Side-chain replacements in a minibinder against acetolactate synthase

The starting design is a helical minibinder of 76 residues, modelled against strands and neighbouring loops of acetolactate synthase from Roseobacteraceae; the target sequence may be just one domain of the enzyme. All structures and binding outcomes described here are computed, and none has been measured.

Target sequence: MCAAMLLLASPLAAAEVPSGQEVVLHEVLVDAQETVTWLRFRFLTPQIAAGATQVSFDVAGQDMLHLCETVALPYIDEYTLSGDKVVISFMDRITEFGQPDPDAVQYFESFRPENGVCMWDEF

Starting design: MTEEERERKIEEIMEVVRSEPRLPEEFLERNAAFLRKKLEENEGNLEGQKEAVKIVFGPLGLSPEAVEKMFEILEQ

Backbone model:
């Protein structure tokens, strides 16, 4: 846990995604574990909160793939990051990574970067 | 382990996952299926099963305490 290298993202303009929901990159983490290094891109996405207008996990899946390819991969290249997996995560409110928050809605998808694209992780 | 024992362990491990942030049901079902596959592939191999738990649930960034609970379940 303490082995993670924090790379704090500056506040960025909202990224555009297929669903049209609001998406703000909150934090980038290089999470180096013993056998896997997770490159985590954590986005604030208020519209996944429970309610009549909730962006569902299925709809958000295409947004996460899009962000992996248009935000995460270019970021990884620009900062020369090294890792095995890209994790795209959405949260309806700001949470601290690694701290339980049972009231927050979060979506997670893991991808394998391969030749400029993000492949869905099948483990 | 027996099939009944494996399903019990999967259910108990998924309860640890449910104590984390609110997760969509589809995600939970998919990850339980990944876990089942990995436990079957690592039958009789406790260390392989522990590694599988870390990989399958790694995207969530679970606390060390949660991972340790999962290990204890596997060890039963």
């Amino acid at each position: 846990m303490c082995a993670a290298m924090l790379l704090l993202a500056s506040p960025l303009a909202a990224a555009e995604v297929p669903s049209g929901q609001e998406v703000v990159l909150h934090e980038v983490l290089v999470d180096a574990q013993e056998t896997v290094t997770w490159l985590r891109f954590r986005f604030l996405t208020p519209q996944i909160a429970a309610g009549a207008t909730q962006v569902s996990f299925d709809v958000a899946g295409q947004d996460m793939l899009h962000l992996c390819e248009t935000v995460a991969l270019p970021y990884i290249d620009e900062y020369t990051l090294s890792g095995d997996k890209v994790v795209i995560s959405f949260m309806d409110r700001i949470t601290e990574f690694g701290q339980p928050d049972p009231d927050a809605v979060q979506y997670f998808e893991s991808f394998r970067p391969e030749n400029g694209v993000c492949m869905w992780d099948e483990f | 382990m027996t099939e009944e024992e494996r399903e019990r362990k999967i259910e108990e491990i998924m309860e640890v996952v449910r104590s984390e942030p609110r997760l969509p049901e589809e995600f939970l079902e998919r990850n339980a299926a990944f876990l089942r596959k990995k436990l079957e592939e690592n039958e009789g191999n406790l260390e392989g099963q522990k590694e599988a738990v870390k990989i399958v649930f790694g995207p969530l960034g679970l606390s060390p305490e949660a991972v340790e609970k999962m290990f204890e379940i596997l060890e039963q």

The binder meets the target with its second and third helices and the loop before them. Its Leu23, Phe27 and Leu60 gather around target Phe108, while its Phe34, Lys38, Ile55 and Pro59 surround Phe123, the target's terminal residue. In the loop, Arg22 lies along target Pro102, Ala104 and Val105, and Pro24 rests against target Phe57 and Tyr107. Binder Glu26 sits near target Asp58, and binder Arg30 forms a salt bridge with target Glu109. From the third helix, Glu51 hydrogen-bonds to target Thr35, and the backbone of Gly58 and Pro59 to target Arg40. Each design is made from, and compared with, the best so far, called the parent.

F34L with L60F is predicted to weaken binding greatly. In the parent, these binder positions touch target Phe123 and Phe108, respectively. The altered binder cannot be placed reliably on the target, so its contacts cannot show which replacement is responsible.

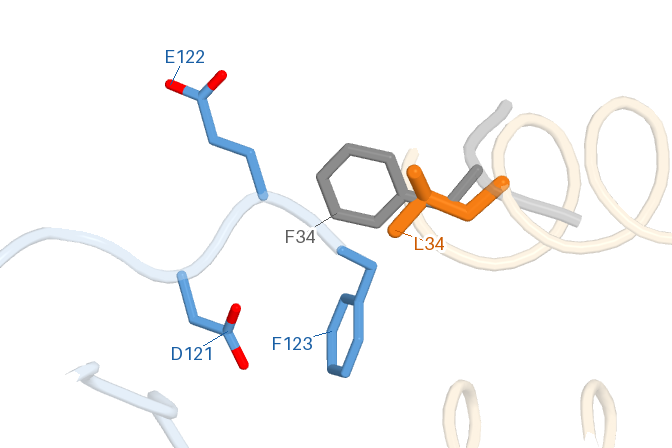
F34L beside target Asp121, Glu122 and Phe123, with the old side chain in gray, the new one in orange and target residues in blue. Each close-up shows one of several predicted models, with close polar atoms joined by dashes; only those that persist from model to model count as bonds in the text.

L23V is inferior by the score. Valine still touches target Phe108, as leucine does, but neighbouring binder Arg22 loses contact with target Val105. The shorter side chain, branched close to the backbone, may seat the loop less well.

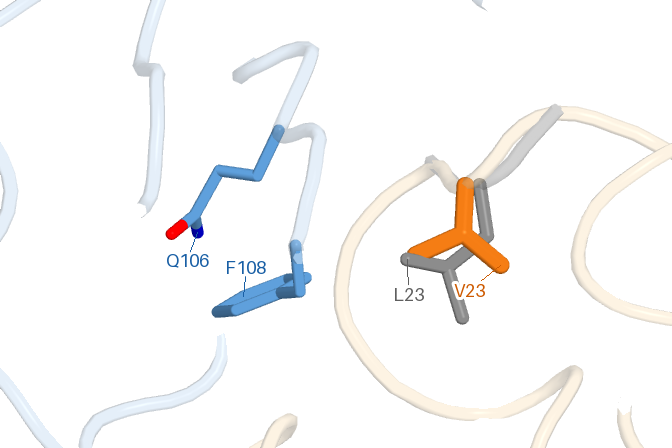
L23V with target Gln106 and Phe108.

L60Y is predicted to weaken binding sharply. Tyrosine keeps leucine's contact with target Phe108, and binder Glu20 and Ser63 even gain contact with target Pro100. The contacts do not explain the loss, although a rigid ring may fit this site less well than an aliphatic chain.

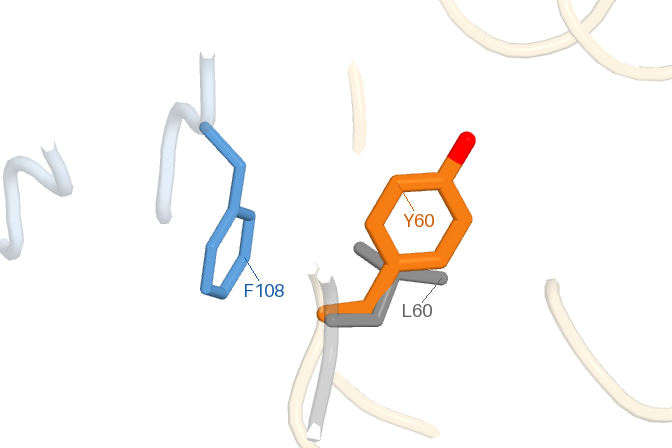
L60Y next to target Phe108.

G58V gives a design far inferior by the score. The parent's glycine bonds through its backbone to target Arg40, whereas with valine no dependable binding arrangement emerges. A side chain may crowd a place where the binder's backbone approaches the target closely.

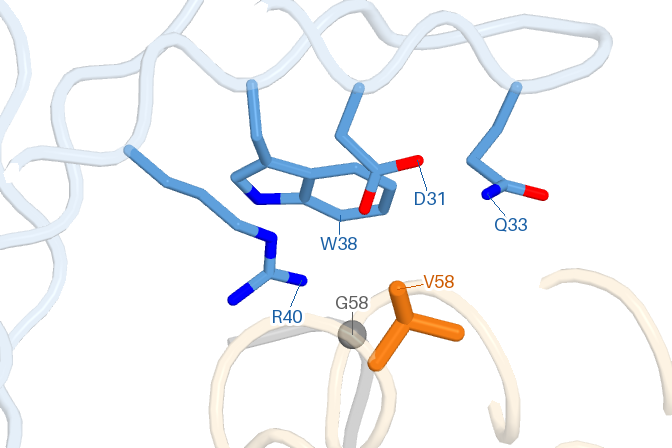
G58V among target Asp31, Gln33, Trp38 and Arg40.

Together, E26N and L60M are predicted to strengthen binding, and this design becomes the parent. Binder Glu26 touches target Phe57 but holds a negative charge near target Asp58; neutral asparagine hydrogen-bonds to that aspartate instead. Methionine preserves the contact with target Phe108, while binder Glu20 and Arg22 settle against target Pro100 and Pro102. Relief of charge repulsion and a more adaptable chain at position 60 are both plausible contributions, but they cannot be separated.

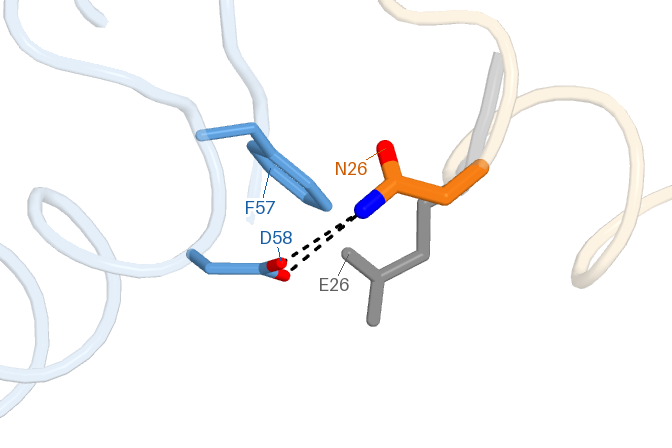
E26N with target Phe57 and Asp58.

Adding N31Q yields a design superior by the score, and it is carried forward. Binder Asn31 has no consistent contact with the target, whereas glutamine, longer by one methylene group, reaches target Phe123. Binder Phe34 also gains contact with target Glu122, and binder Arg22 recovers a hydrogen bond to the backbone of target Pro102. The extra reach probably helps enclose the target's terminal ring.

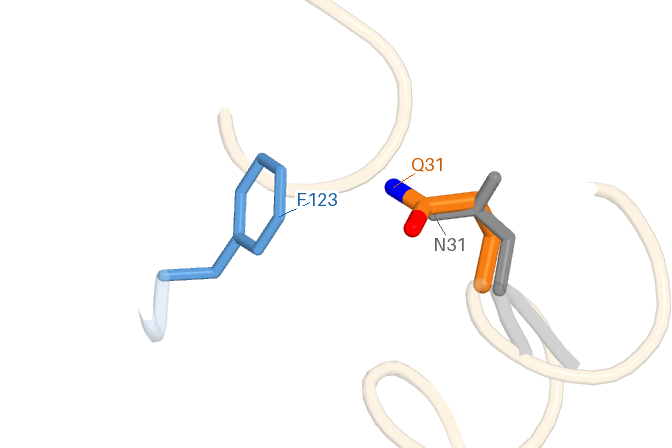
N31Q beside target Phe123.

N26L with F34V leaves predicted binding about the same, so neither is kept. Leucine gives up the hydrogen bond to target Asp58 and only grazes that residue and target Phe57. Valine loses target Glu122 but retains Phe123, against which binder Lys38 now rests. Unless the replacements offset each other, neither the hydrogen bond at position 26 nor the ring at position 34 seems essential.

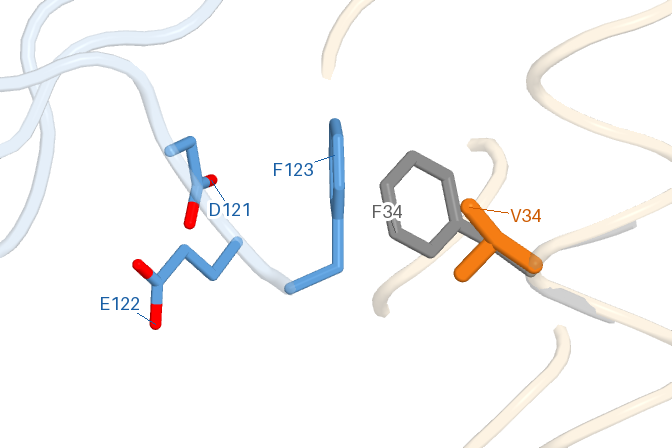
F34V with target Asp121, Glu122 and Phe123.

F34W is about level with the parent by the score and is not adopted. Tryptophan adds target Asp121 to the existing contacts with Glu122 and Phe123, and binder Arg30 now touches target Phe123. However, binder Gln31 loses its contact with that residue, binder Lys38 its hydrogen bond to that residue's backbone, and binder Lys54 its salt bridge with target Glu34. The larger ring appears to trade some interactions for others.

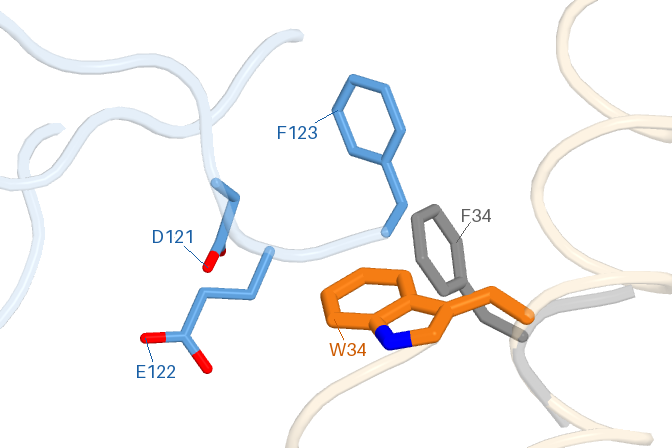
F34W alongside target Asp121, Glu122 and Phe123.

The binder replacement F57Q is predicted to weaken binding greatly. This phenylalanine has no persistent target contact, and glutamine merely brushes target Gln33. Binder Arg30 takes over from Lys38 in bonding to the backbone of target Phe123, while binder Glu51 and Ile55 no longer rest against target Thr35 and Val36. The ring may support the binder's own core and thereby position the third helix.

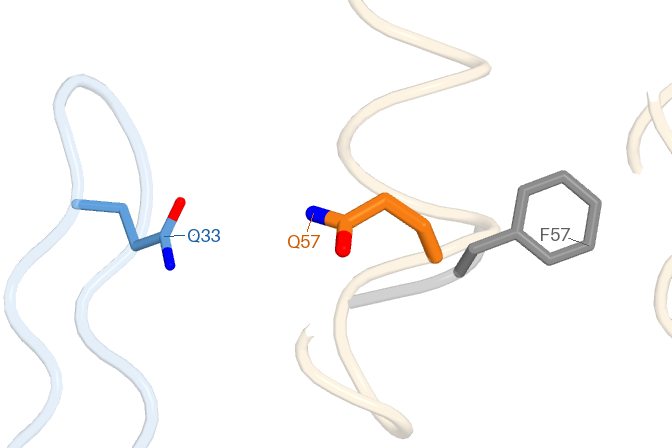
Binder F57Q near target Gln33.

Combining F34H and M60W produces a design far inferior by the score. Histidine keeps target Phe123 but loses Glu122, tryptophan stays against target Phe108, and the salt bridge from binder Lys54 to target Glu34 disappears. Neither replacement is isolated, but the result resembles those of the earlier designs with an aromatic residue at binder position 60.

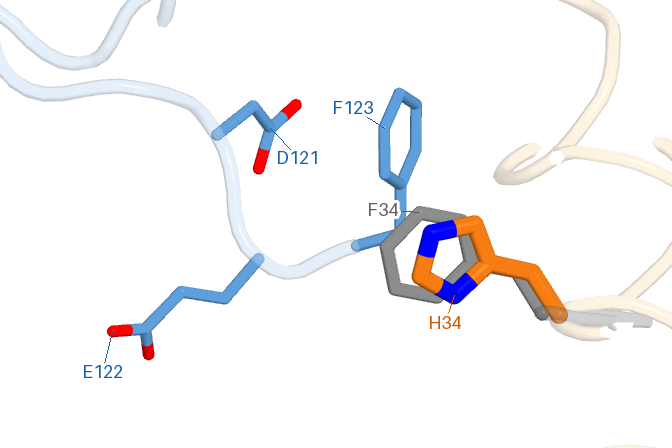
F34H with target Asp121, Glu122 and Phe123.

R30Y with E51N is predicted to weaken binding severely. In the parent, binder Arg30 pairs with target Glu109, and binder Glu51 touches and hydrogen-bonds to target Thr35. Tyrosine cannot supply the positive charge, and asparagine has less reach than glutamate. Either could matter, but the modelled placement is too uncertain to tell.

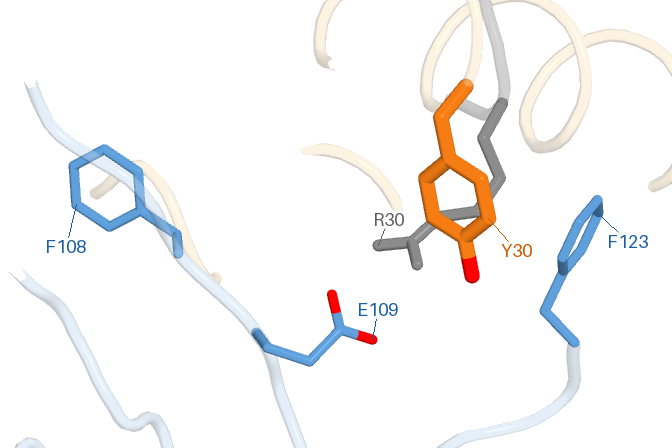
R30Y among target Phe108, Glu109 and Phe123.

The pair G58Y and P59K is far inferior by the score. Both positions keep their backbone bonds to target Arg40, and tyrosine adds contacts with target Asp31, Gln33 and Trp38. Lysine touches target Phe108 and hydrogen-bonds to target Ser110 and the Phe123 backbone, but gives up proline's fit against target Trp38, Val87, Ser110 and Phe123. Binder Gln31, Lys38 and Glu51 also lose contacts. The new polar interactions apparently fail to make up for a compact, largely nonpolar fit.

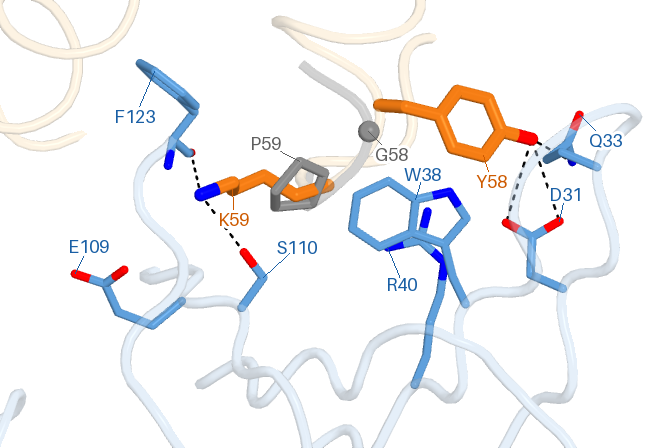
G58Y and P59K with target Asp31, Gln33, Trp38, Arg40, Ser110 and Phe123.

F27D with K38M is predicted to weaken binding by a wide margin. Binder Phe27 lies against target Phe57 and Phe108, which aspartate scarcely reaches, and methionine loses lysine's hydrogen bond to the backbone of target Phe123. Binder Arg22 also loses its backbone bonds with target Ala104 and Gln106. A charge in an aromatic patch is a likely cost, though K38M may contribute.

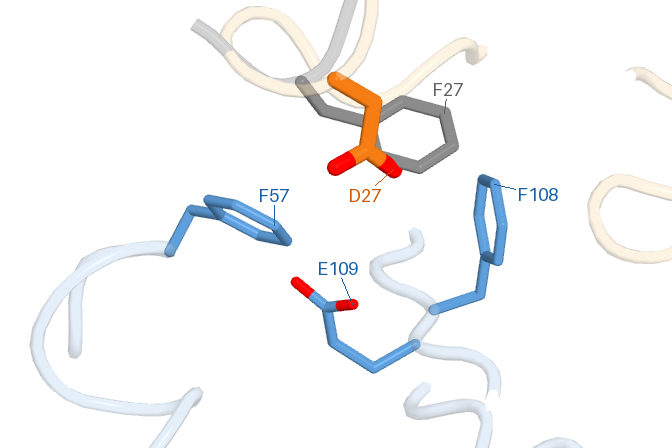
F27D beside target Phe57, Phe108 and Glu109.

P21M is superior by the score and joins the parent. Proline touches only target Gln106, whereas methionine also extends to target Phe108. Binder Glu20 gains a backbone hydrogen bond with target Asp101, and binder Ser63 meets target Pro100. The longer nonpolar chain probably fills out the cluster around target Phe108, and removing proline may let the adjacent backbone adjust.

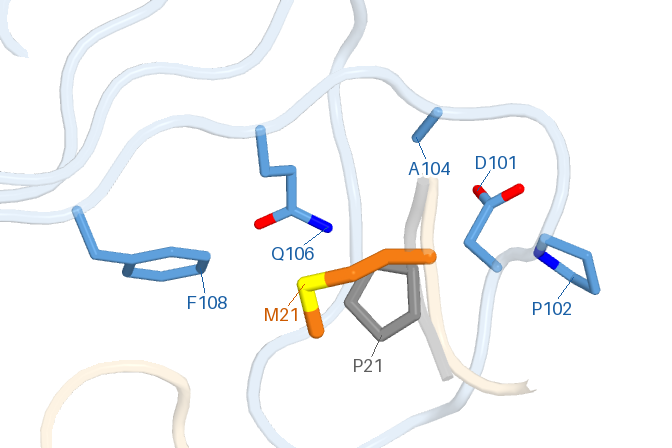
P21M with target Asp101, Pro102, Ala104, Gln106 and Phe108.

F34L alone leaves predicted binding essentially unchanged, and the parent stays. Leucine touches target Phe123 as phenylalanine does, and binder Lys38 comes to lie against it too. This tolerance points to L60F as the likelier cause of the loss when the two were combined, although the parent has since changed.

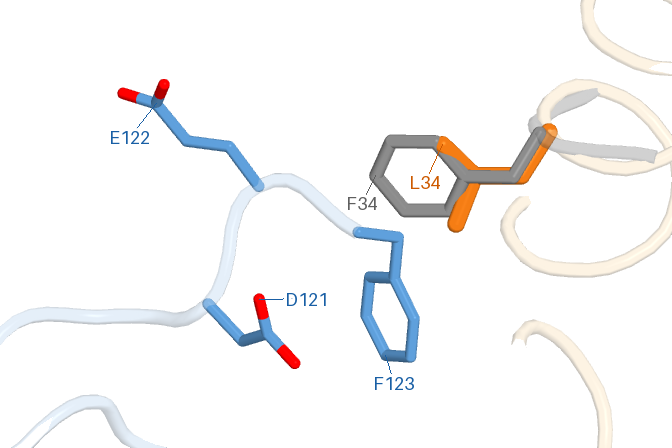
F34L near target Asp121, Glu122 and Phe123.

With F27E and R30P, the design is far inferior by the score. Glutamate touches target Phe57 and Tyr107 and hydrogen-bonds to the backbone of target Phe108, but no longer nestles against that residue as phenylalanine does. Proline forfeits the salt bridge with target Glu109. Lost aromatic packing, lost charge pairing and distortion of the second helix by proline could all contribute.

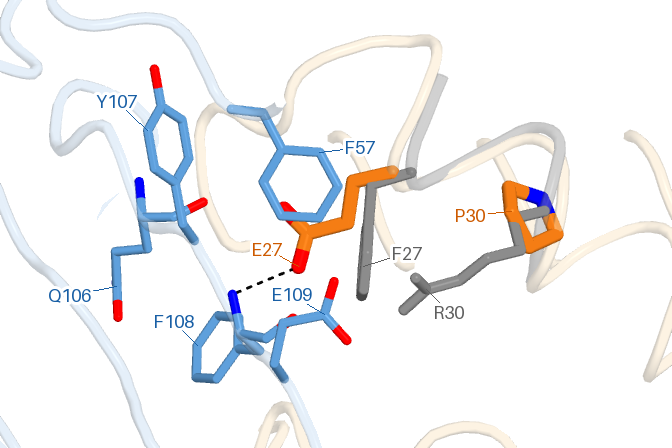
F27E and R30P with target Phe57, Gln106, Tyr107, Phe108 and Glu109.

R22V makes little difference by the score and is not kept. Valine lacks arginine's salt bridge with target Asp103 and its hydrogen bond to target Pro102. It still lies along target Asp103 to Val105, however, and preserves the backbone pairing with target Ala104 and Gln106. This position seems to work mainly through its backbone and close fit.

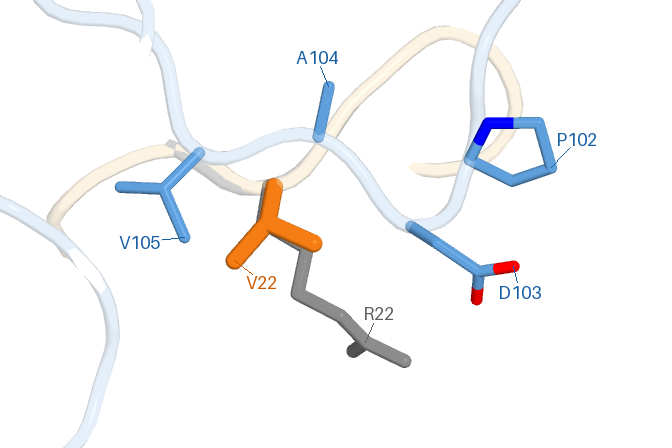
R22V alongside target Pro102, Asp103, Ala104 and Val105.

G58Y on its own is predicted to weaken binding. Tyrosine retains the backbone bond to target Arg40 and touches target Gln33. Some contacts form elsewhere, but binder Glu20 and Lys38 lose hydrogen bonds to target Asp101 and Phe123, and binder Glu51 no longer rests on target Thr35. The added bulk may shift the binder. The loss is smaller than for the pair with P59K, suggesting that removing proline carried its own cost, though the parents differ.

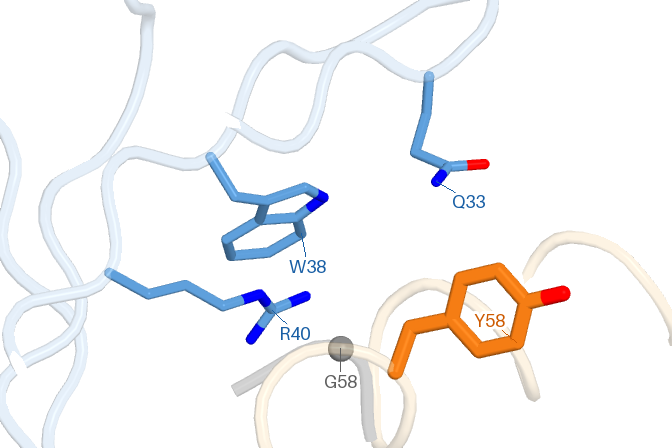
G58Y with target Gln33, Trp38 and Arg40.

R30L is inferior to the parent by the score. Arginine's salt bridge with target Glu109 disappears, leucine finds no lasting contact in its place, and binder Lys38 loses its bond to the backbone of target Phe123. This single replacement supports the inference that the charge pair is useful.

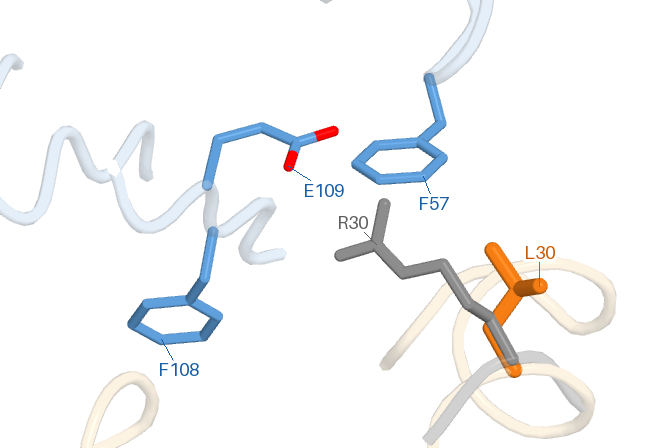
R30L near target Phe57, Phe108 and Glu109.

The best design overall carries P21M, E26N, N31Q and L60M. It is far superior to the starting design by the score, and its interface is predicted with confidence.

Final design: MTEEERERKIEEIMEVVRSEMRLPENFLERQAAFLRKKLEENEGNLEGQKEAVKIVFGPMGLSPEAVEKMFEILEQ

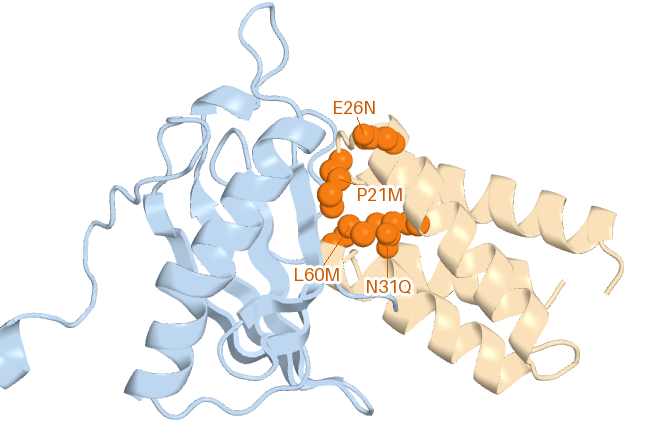
The whole final complex, with the target in pale blue, the binder in pale orange and the side chains that differ from the start as orange spheres.

The predictions favor a binder that closely surrounds the target's Phe108 and Phe123. Around target Phe108, that means methionine at binder position 21, leucine rather than valine at 23, phenylalanine at 27 and an aliphatic chain, methionine or leucine, at 60. Around target Phe123, they favor the reach of binder Gln31 and the compact Gly58 and Pro59 pair, whose backbone bonds to target Arg40. The polar contacts appear best served by binder Arg30 opposite target Glu109 and a neutral residue at binder position 26 beside target Asp58. Binder position 34 accepts several hydrophobic side chains, and position 22 accepts valine with its backbone pairing intact.

The predictions argue against aromatic rings at binder position 60, bulk at 58, loss of the positive charge at 30, and a polar substitute for binder Phe57, even though that residue makes no regular contact with the target. Acidic residues at binder position 27 and lysine at 59 also look best avoided, though that evidence, like the evidence for position 26, comes only from paired replacements.